User: The target is a DUF5348 domain-containing protein from Bacillota.

Target sequence: MMRRGVEMRYDSQQDRWVVVLGNREYGLHCGEYFQLLVGKTNIACRLELDSEWYVIMQDVRLNLKIQETYRVII

Starting antibody Fv, numbered sequentially along each chain: VH: EVQLVQSGAEVKKPGSSVKVSCKASGGSFRDHVTSWVRQAPGQGLEWMGGYIPIIDKANYAQKFQGRVTITADESTSTAYMELSSLRSEDTAVYYCARGLEPSEDNPNRPLDAFGYWGQGTLVTVSS VL: DIQMTQSPSSLSASVGDRVTITCRASQSVRIFLNWYQQKPGKAPKLLIYDADTLQSGVPSRFSGSGSGTDFTLTISSLQPEDFATYYCQQHLSLPRTFGQGTKLEIK

Model: All structures and binding outcomes here are computational predictions, and none has been measured.

User: What does heavy-chain R30→E do? This CDR-H1 arginine sits near a like charge, target R24.

Model: The ranking is essentially unchanged, so the parent stays. E30 finds no steady partner, suggesting that this charge matters little.

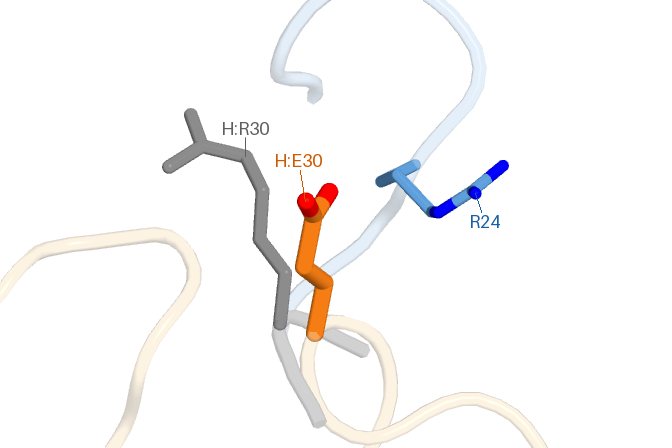
Heavy-chain R30→E near target R24, with the old side chain gray, the new one orange and target residues blue. These views use one predicted model apiece and draw its polar contacts as dashes; the text goes by what most predictions agree on, which may be fewer bonds.

User: And light-chain R30→E, in CDR-L1? That arginine lies against target L49 and D15, forming a salt bridge with the latter.

Model: It scores far below the parent, with no reliable binding arrangement predicted. Glutamate probably turns the attraction to D15 into repulsion.

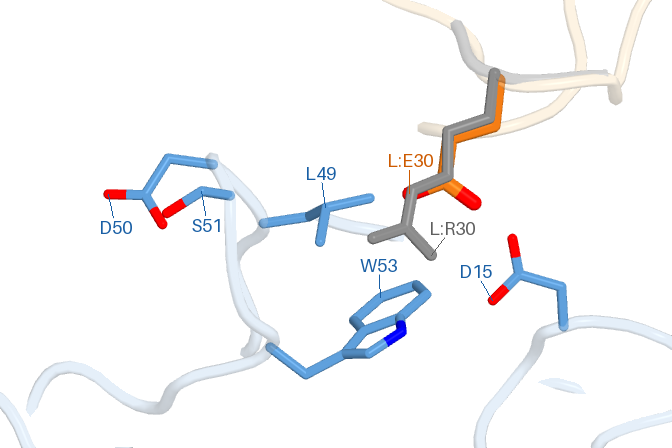
Light-chain R30→E laid onto the parent's pose, by target D15 and L49.

User: What about heavy-chain N108→L / light-chain L94→S? N108, in CDR-H3, hydrogen-bonds to target Q13 and touches Q14. L94, in CDR-L3, rests on target H29 and E32 and pairs backbones with C30.

Model: This ties with the parent, which stays. L108 contacts target Q14 and E25, while S94 keeps only the backbone bond. Gains and losses may cancel.

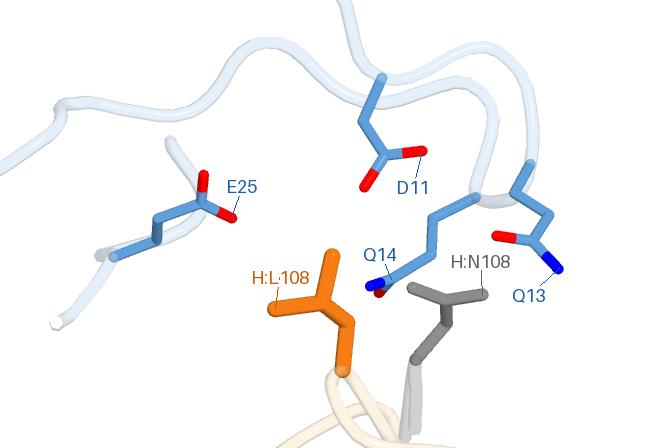
Heavy-chain N108→L beside target Q13, Q14 and E25.

User: Suppose that leucine changes differently, in heavy-chain I52→F / light-chain L94→I. I52, in CDR-H2, leans on target Y26.

Model: The pair ranks higher and becomes the parent. F52 reaches target L21 as well as Y26, and I94 keeps leucine's contacts. The larger ring plausibly covers this hydrophobic patch better, though the trial cannot separate the swaps.

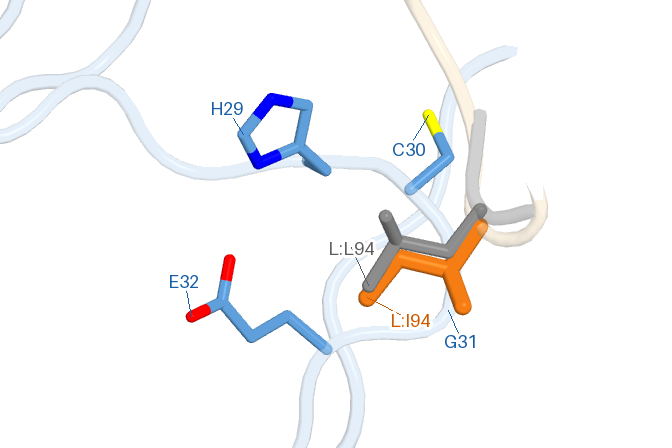
Light-chain L94→I beside target H29, C30 and E32.

User: How does light-chain F32→S fare? This CDR-L1 ring sits against target D15 and R16.

Model: It is expected to help and is carried forward. S32 only grazes R16, but light-chain I31 and heavy-chain N108 gain contacts with target Q14, and heavy-chain L111 meets Y26. Removing a bulky ring from this polar spot may let the neighboring loops settle closer.

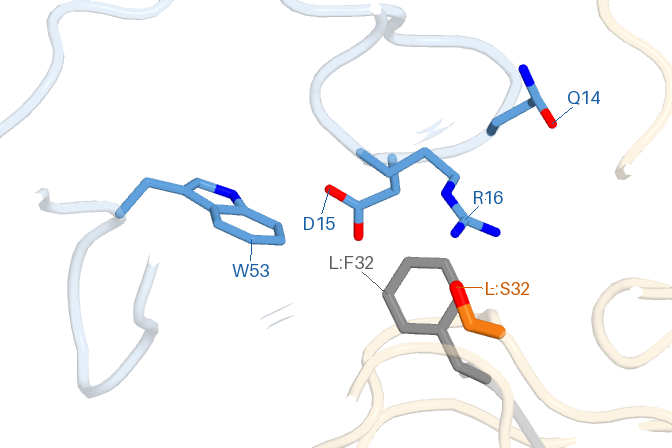
Light-chain F32→S near target Q14, D15 and R16.

User: Consider heavy-chain P107→I / light-chain L92→E. P107, in CDR-H3, brushes target R24. L92, in CDR-L3, nestles against target C30 and W53 and pairs backbones with C30.

Model: The variant ranks much lower, and its placement is uncertain. A charge probably suits that hydrophobic site poorly, but losing proline could also loosen CDR-H3.

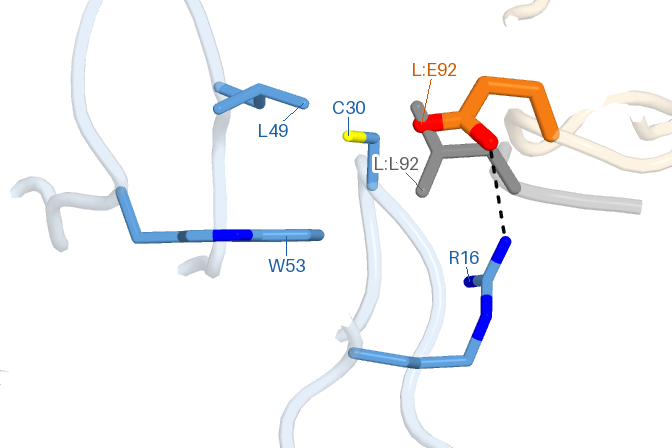
Light-chain L92→E with target C30, L49 and W53.

User: What of heavy-chain N108→L / light-chain S93→K? N108's backbone now hydrogen-bonds to target Q14, and S93, in CDR-L3, skims target H29 and C30.

Model: It comes out far behind in the prediction. L108 adds packing with target Q14, V18, E25 and Y26, and K93 meets C30, while heavy-chain L111 leaves R24. These contacts don't explain the drop. The earlier tie with L108 casts suspicion on lysine, but that involved another parent and partner swap.

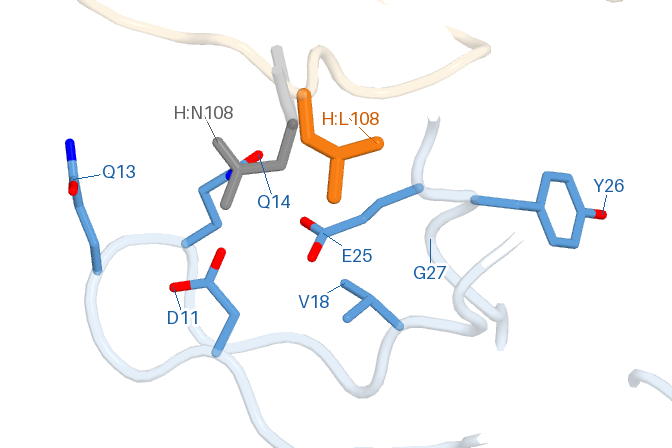
Heavy-chain N108→L among target Q14, V18, E25 and Y26.

User: And heavy-chain K57→D / N59→I, in CDR-H2? K57 forms a salt bridge with target E32 and hydrogen-bonds to Y33's backbone. N59 hydrogen-bonds to target Y26 and E32.

Model: These swaps are expected to hurt badly, and no dependable complex emerges. Aspartate would face a like charge, and isoleucine cannot make asparagine's side-chain bonds. Either could be responsible.

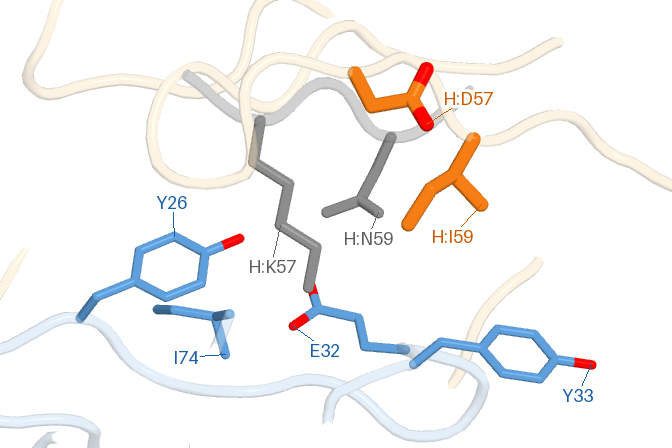
Heavy-chain K57→D / N59→I by target Y26, E32 and Y33.

User: What happens with heavy-chain D31→W / F52→Q? D31, in CDR-H1, bonds through its backbone to target R24, and F52 covers target L21 and Y26.

Model: It scores below the parent. W31 lies against L21 and R24, Q52 keeps only Y26, and heavy-chain N59 loses its bond to Y26. Polar glutamine may cover the patch poorly, though tryptophan's bulk could contribute.

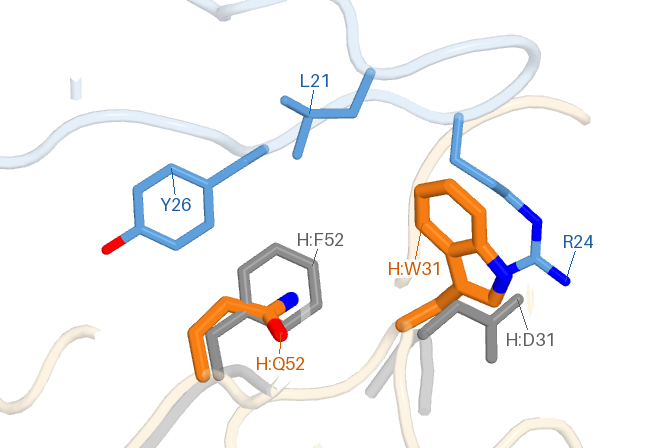
Heavy-chain D31→W / F52→Q near target L21, R24 and Y26.

User: How about heavy-chain L100→V / light-chain L92→Q? L100, in CDR-H3, has only a glancing contact with target R24, while L92 sits on target C30 and W53.

Model: This ranks far lower. The antibody adopts a different pose, with V100 lacking a steady partner and Q92 hydrogen-bonding to target R46 and E48. A second polar replacement hints that light-chain 92 needs a hydrophobic residue, although neither is tested alone.

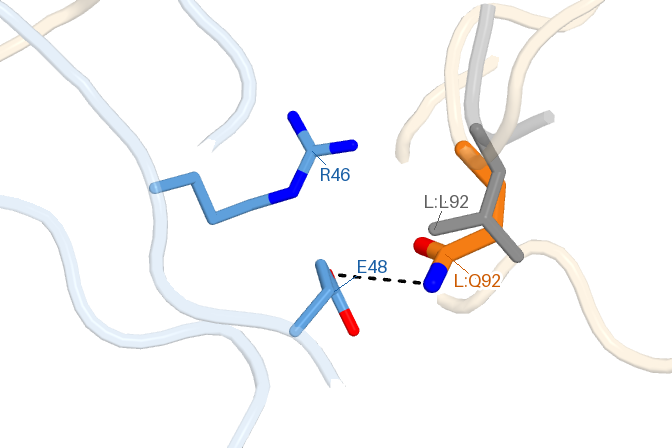
Light-chain L92→Q by target R46 and E48, with the parent laid onto the new pose.

User: Take heavy-chain I55→G / E101→S. I55, in CDR-H2, touches target L21, Y26 and I74, while E101, in CDR-H3, has no lasting contact.

Model: The variant falls far behind in the prediction, and the pose shifts. G55 scarcely reaches I74, S101 remains unengaged, and heavy-chain F52 loses both L21 and Y26. Deleting isoleucine's side chain likely undermines the hydrophobic cluster.

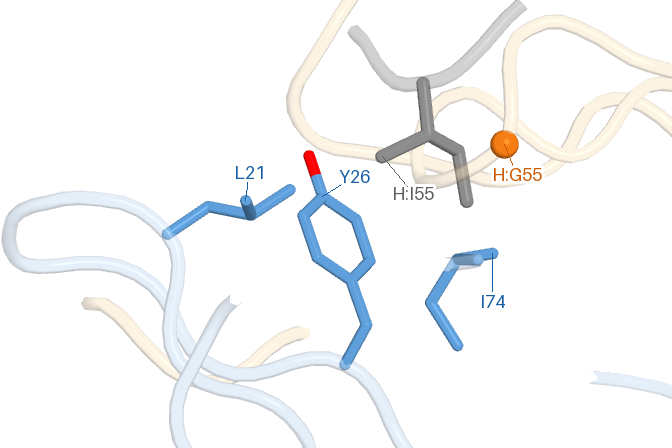
Heavy-chain I55→G by target L21, Y26 and I74.

User: What about heavy-chain N59→R / P102→Y? N59 links target Y26 and E32, and P102, in CDR-H3, rests against target R24.

Model: It scores well below the parent. R59 gains a salt bridge to E32 but drops the Y26 bond, Y102 makes no steady contact, and heavy-chain F52 and I55 both leave target L21. The new charge pair apparently cannot repay that lost fit.

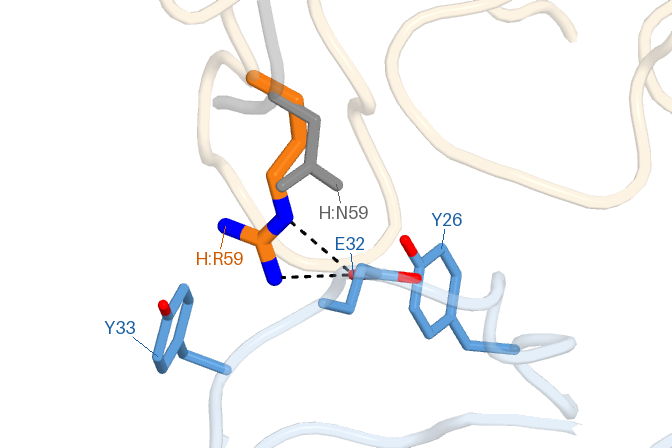
Heavy-chain N59→R near target Y26, E32 and Y33.

User: And heavy-chain D112→S alone? This CDR-H3 aspartate hydrogen-bonds to target H29.

Model: That is expected to hurt greatly. S112 hardly reaches H29, light-chain I94 loses its packing there, and heavy-chain N59 lets go of target Y26. The longer, charged aspartate probably helps organize the surrounding interface.

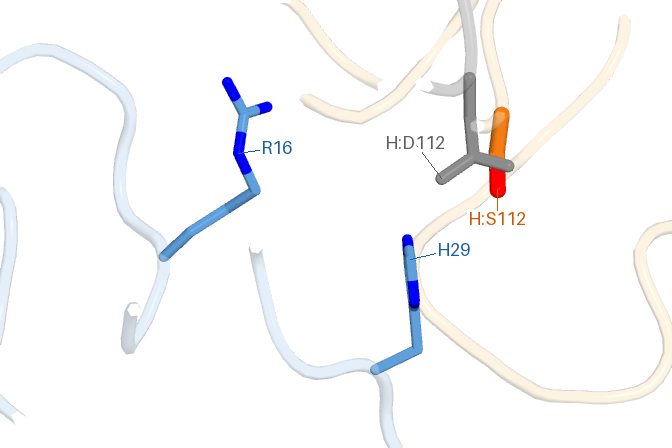
Heavy-chain D112→S by target R16 and H29.

User: What comes of heavy-chain N108→R / light-chain Q55→H? N108 has its backbone bond to target Q14, and Q55, in CDR-L2, has no steady target partner.

Model: The pair comes out ahead in the prediction and becomes the parent. R108 just grazes target Q13, and H55 makes no steady contact. However, the backbones of heavy-chain R109 and L111 now bond to Q14, and heavy-chain V33 meets target Y26. The benefit may be indirect, through a rearranged CDR-H3, and neither swap can be singled out.

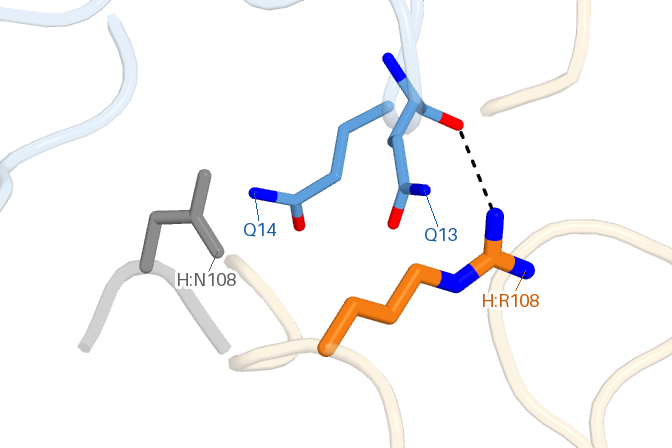
Heavy-chain N108→R near target Q13 and Q14, with the previous parent laid onto the new pose.

User: How does heavy-chain E104→D / L111→P compare? Both are in CDR-H3. E104 has no stable contact, while L111 bonds to target Q14 and lies against Q14, R16 and G27.

Model: It ranks about level, so the parent stays. D104 remains unengaged and P111 only brushes Q14. New contacts from heavy-chain R108 to target E25 and heavy-chain R109 to Q14 may compensate.

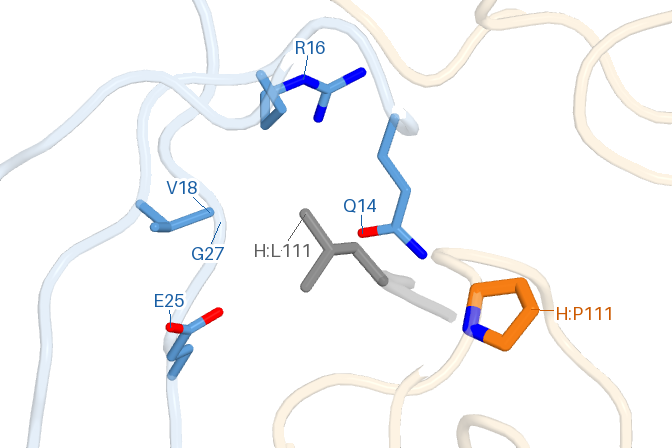
Heavy-chain L111→P near target Q14, R16 and G27.

User: And heavy-chain D31→G / light-chain L92→I? D31's backbone bonds to target R24, and L92 still contacts target C30 and W53.

Model: The score hardly moves, and neither swap is kept. G31 only skims R24, but I92 preserves the C30 backbone bond and the W53 packing, consistent with this site accepting another hydrophobic residue.

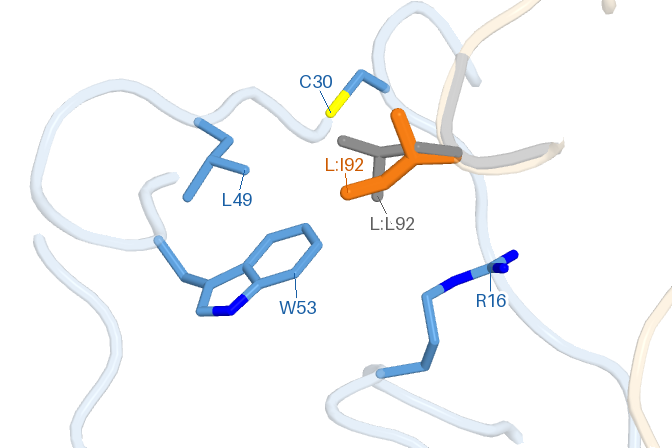
Light-chain L92→I beside target C30 and W53.

User: Which design is best overall, and what does this target want?

Model: The best carries heavy-chain I52→F / N108→R and light-chain F32→S / Q55→H / L94→I. It ranks far higher than the start, with a confidently predicted interface.

Its sequence: VH: EVQLVQSGAEVKKPGSSVKVSCKASGGSFRDHVTSWVRQAPGQGLEWMGGYFPIIDKANYAQKFQGRVTITADESTSTAYMELSSLRSEDTAVYYCARGLEPSEDNPRRPLDAFGYWGQGTLVTVSS VL: DIQMTQSPSSLSASVGDRVTITCRASQSVRISLNWYQQKPGKAPKLLIYDADTLHSGVPSRFSGSGSGTDFTLTISSLQPEDFATYYCQQHLSIPRTFGQGTKLEIK

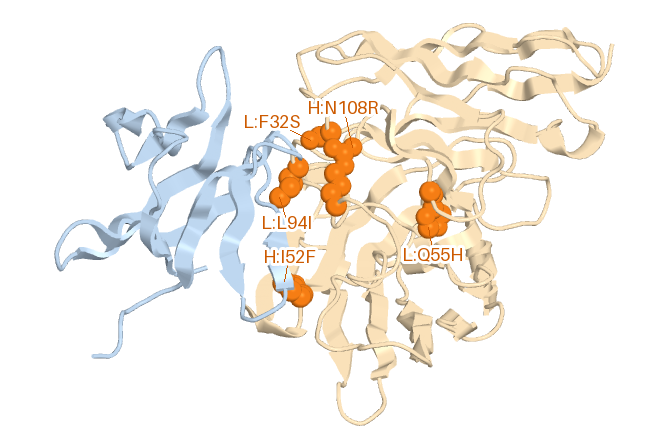
The final complex, with the target pale blue, the antibody pale orange and changed side chains as orange spheres.

The clearest preferences come from single swaps. The predictions favor a positive light-chain R30 facing target D15, heavy-chain D112 engaging target H29 and R16, and a small polar light-chain S32, which hydrogen-bonds to R16 in the final model.

Paired swaps suggest keeping hydrophobic heavy-chain F52 and I55 over target L21 and Y26, and leucine or isoleucine at light-chain 92 against W53. They also favor heavy-chain K57 and N59 as polar partners for target E32. The backbones of light-chain 92 and 94 bond to target C30, while CDR-H3 can meet target Q14 in several ways.

The predictions argue against acids at light-chain 30 or heavy-chain 57, polar residues at light-chain 92, and shrinking heavy-chain I55 or D112.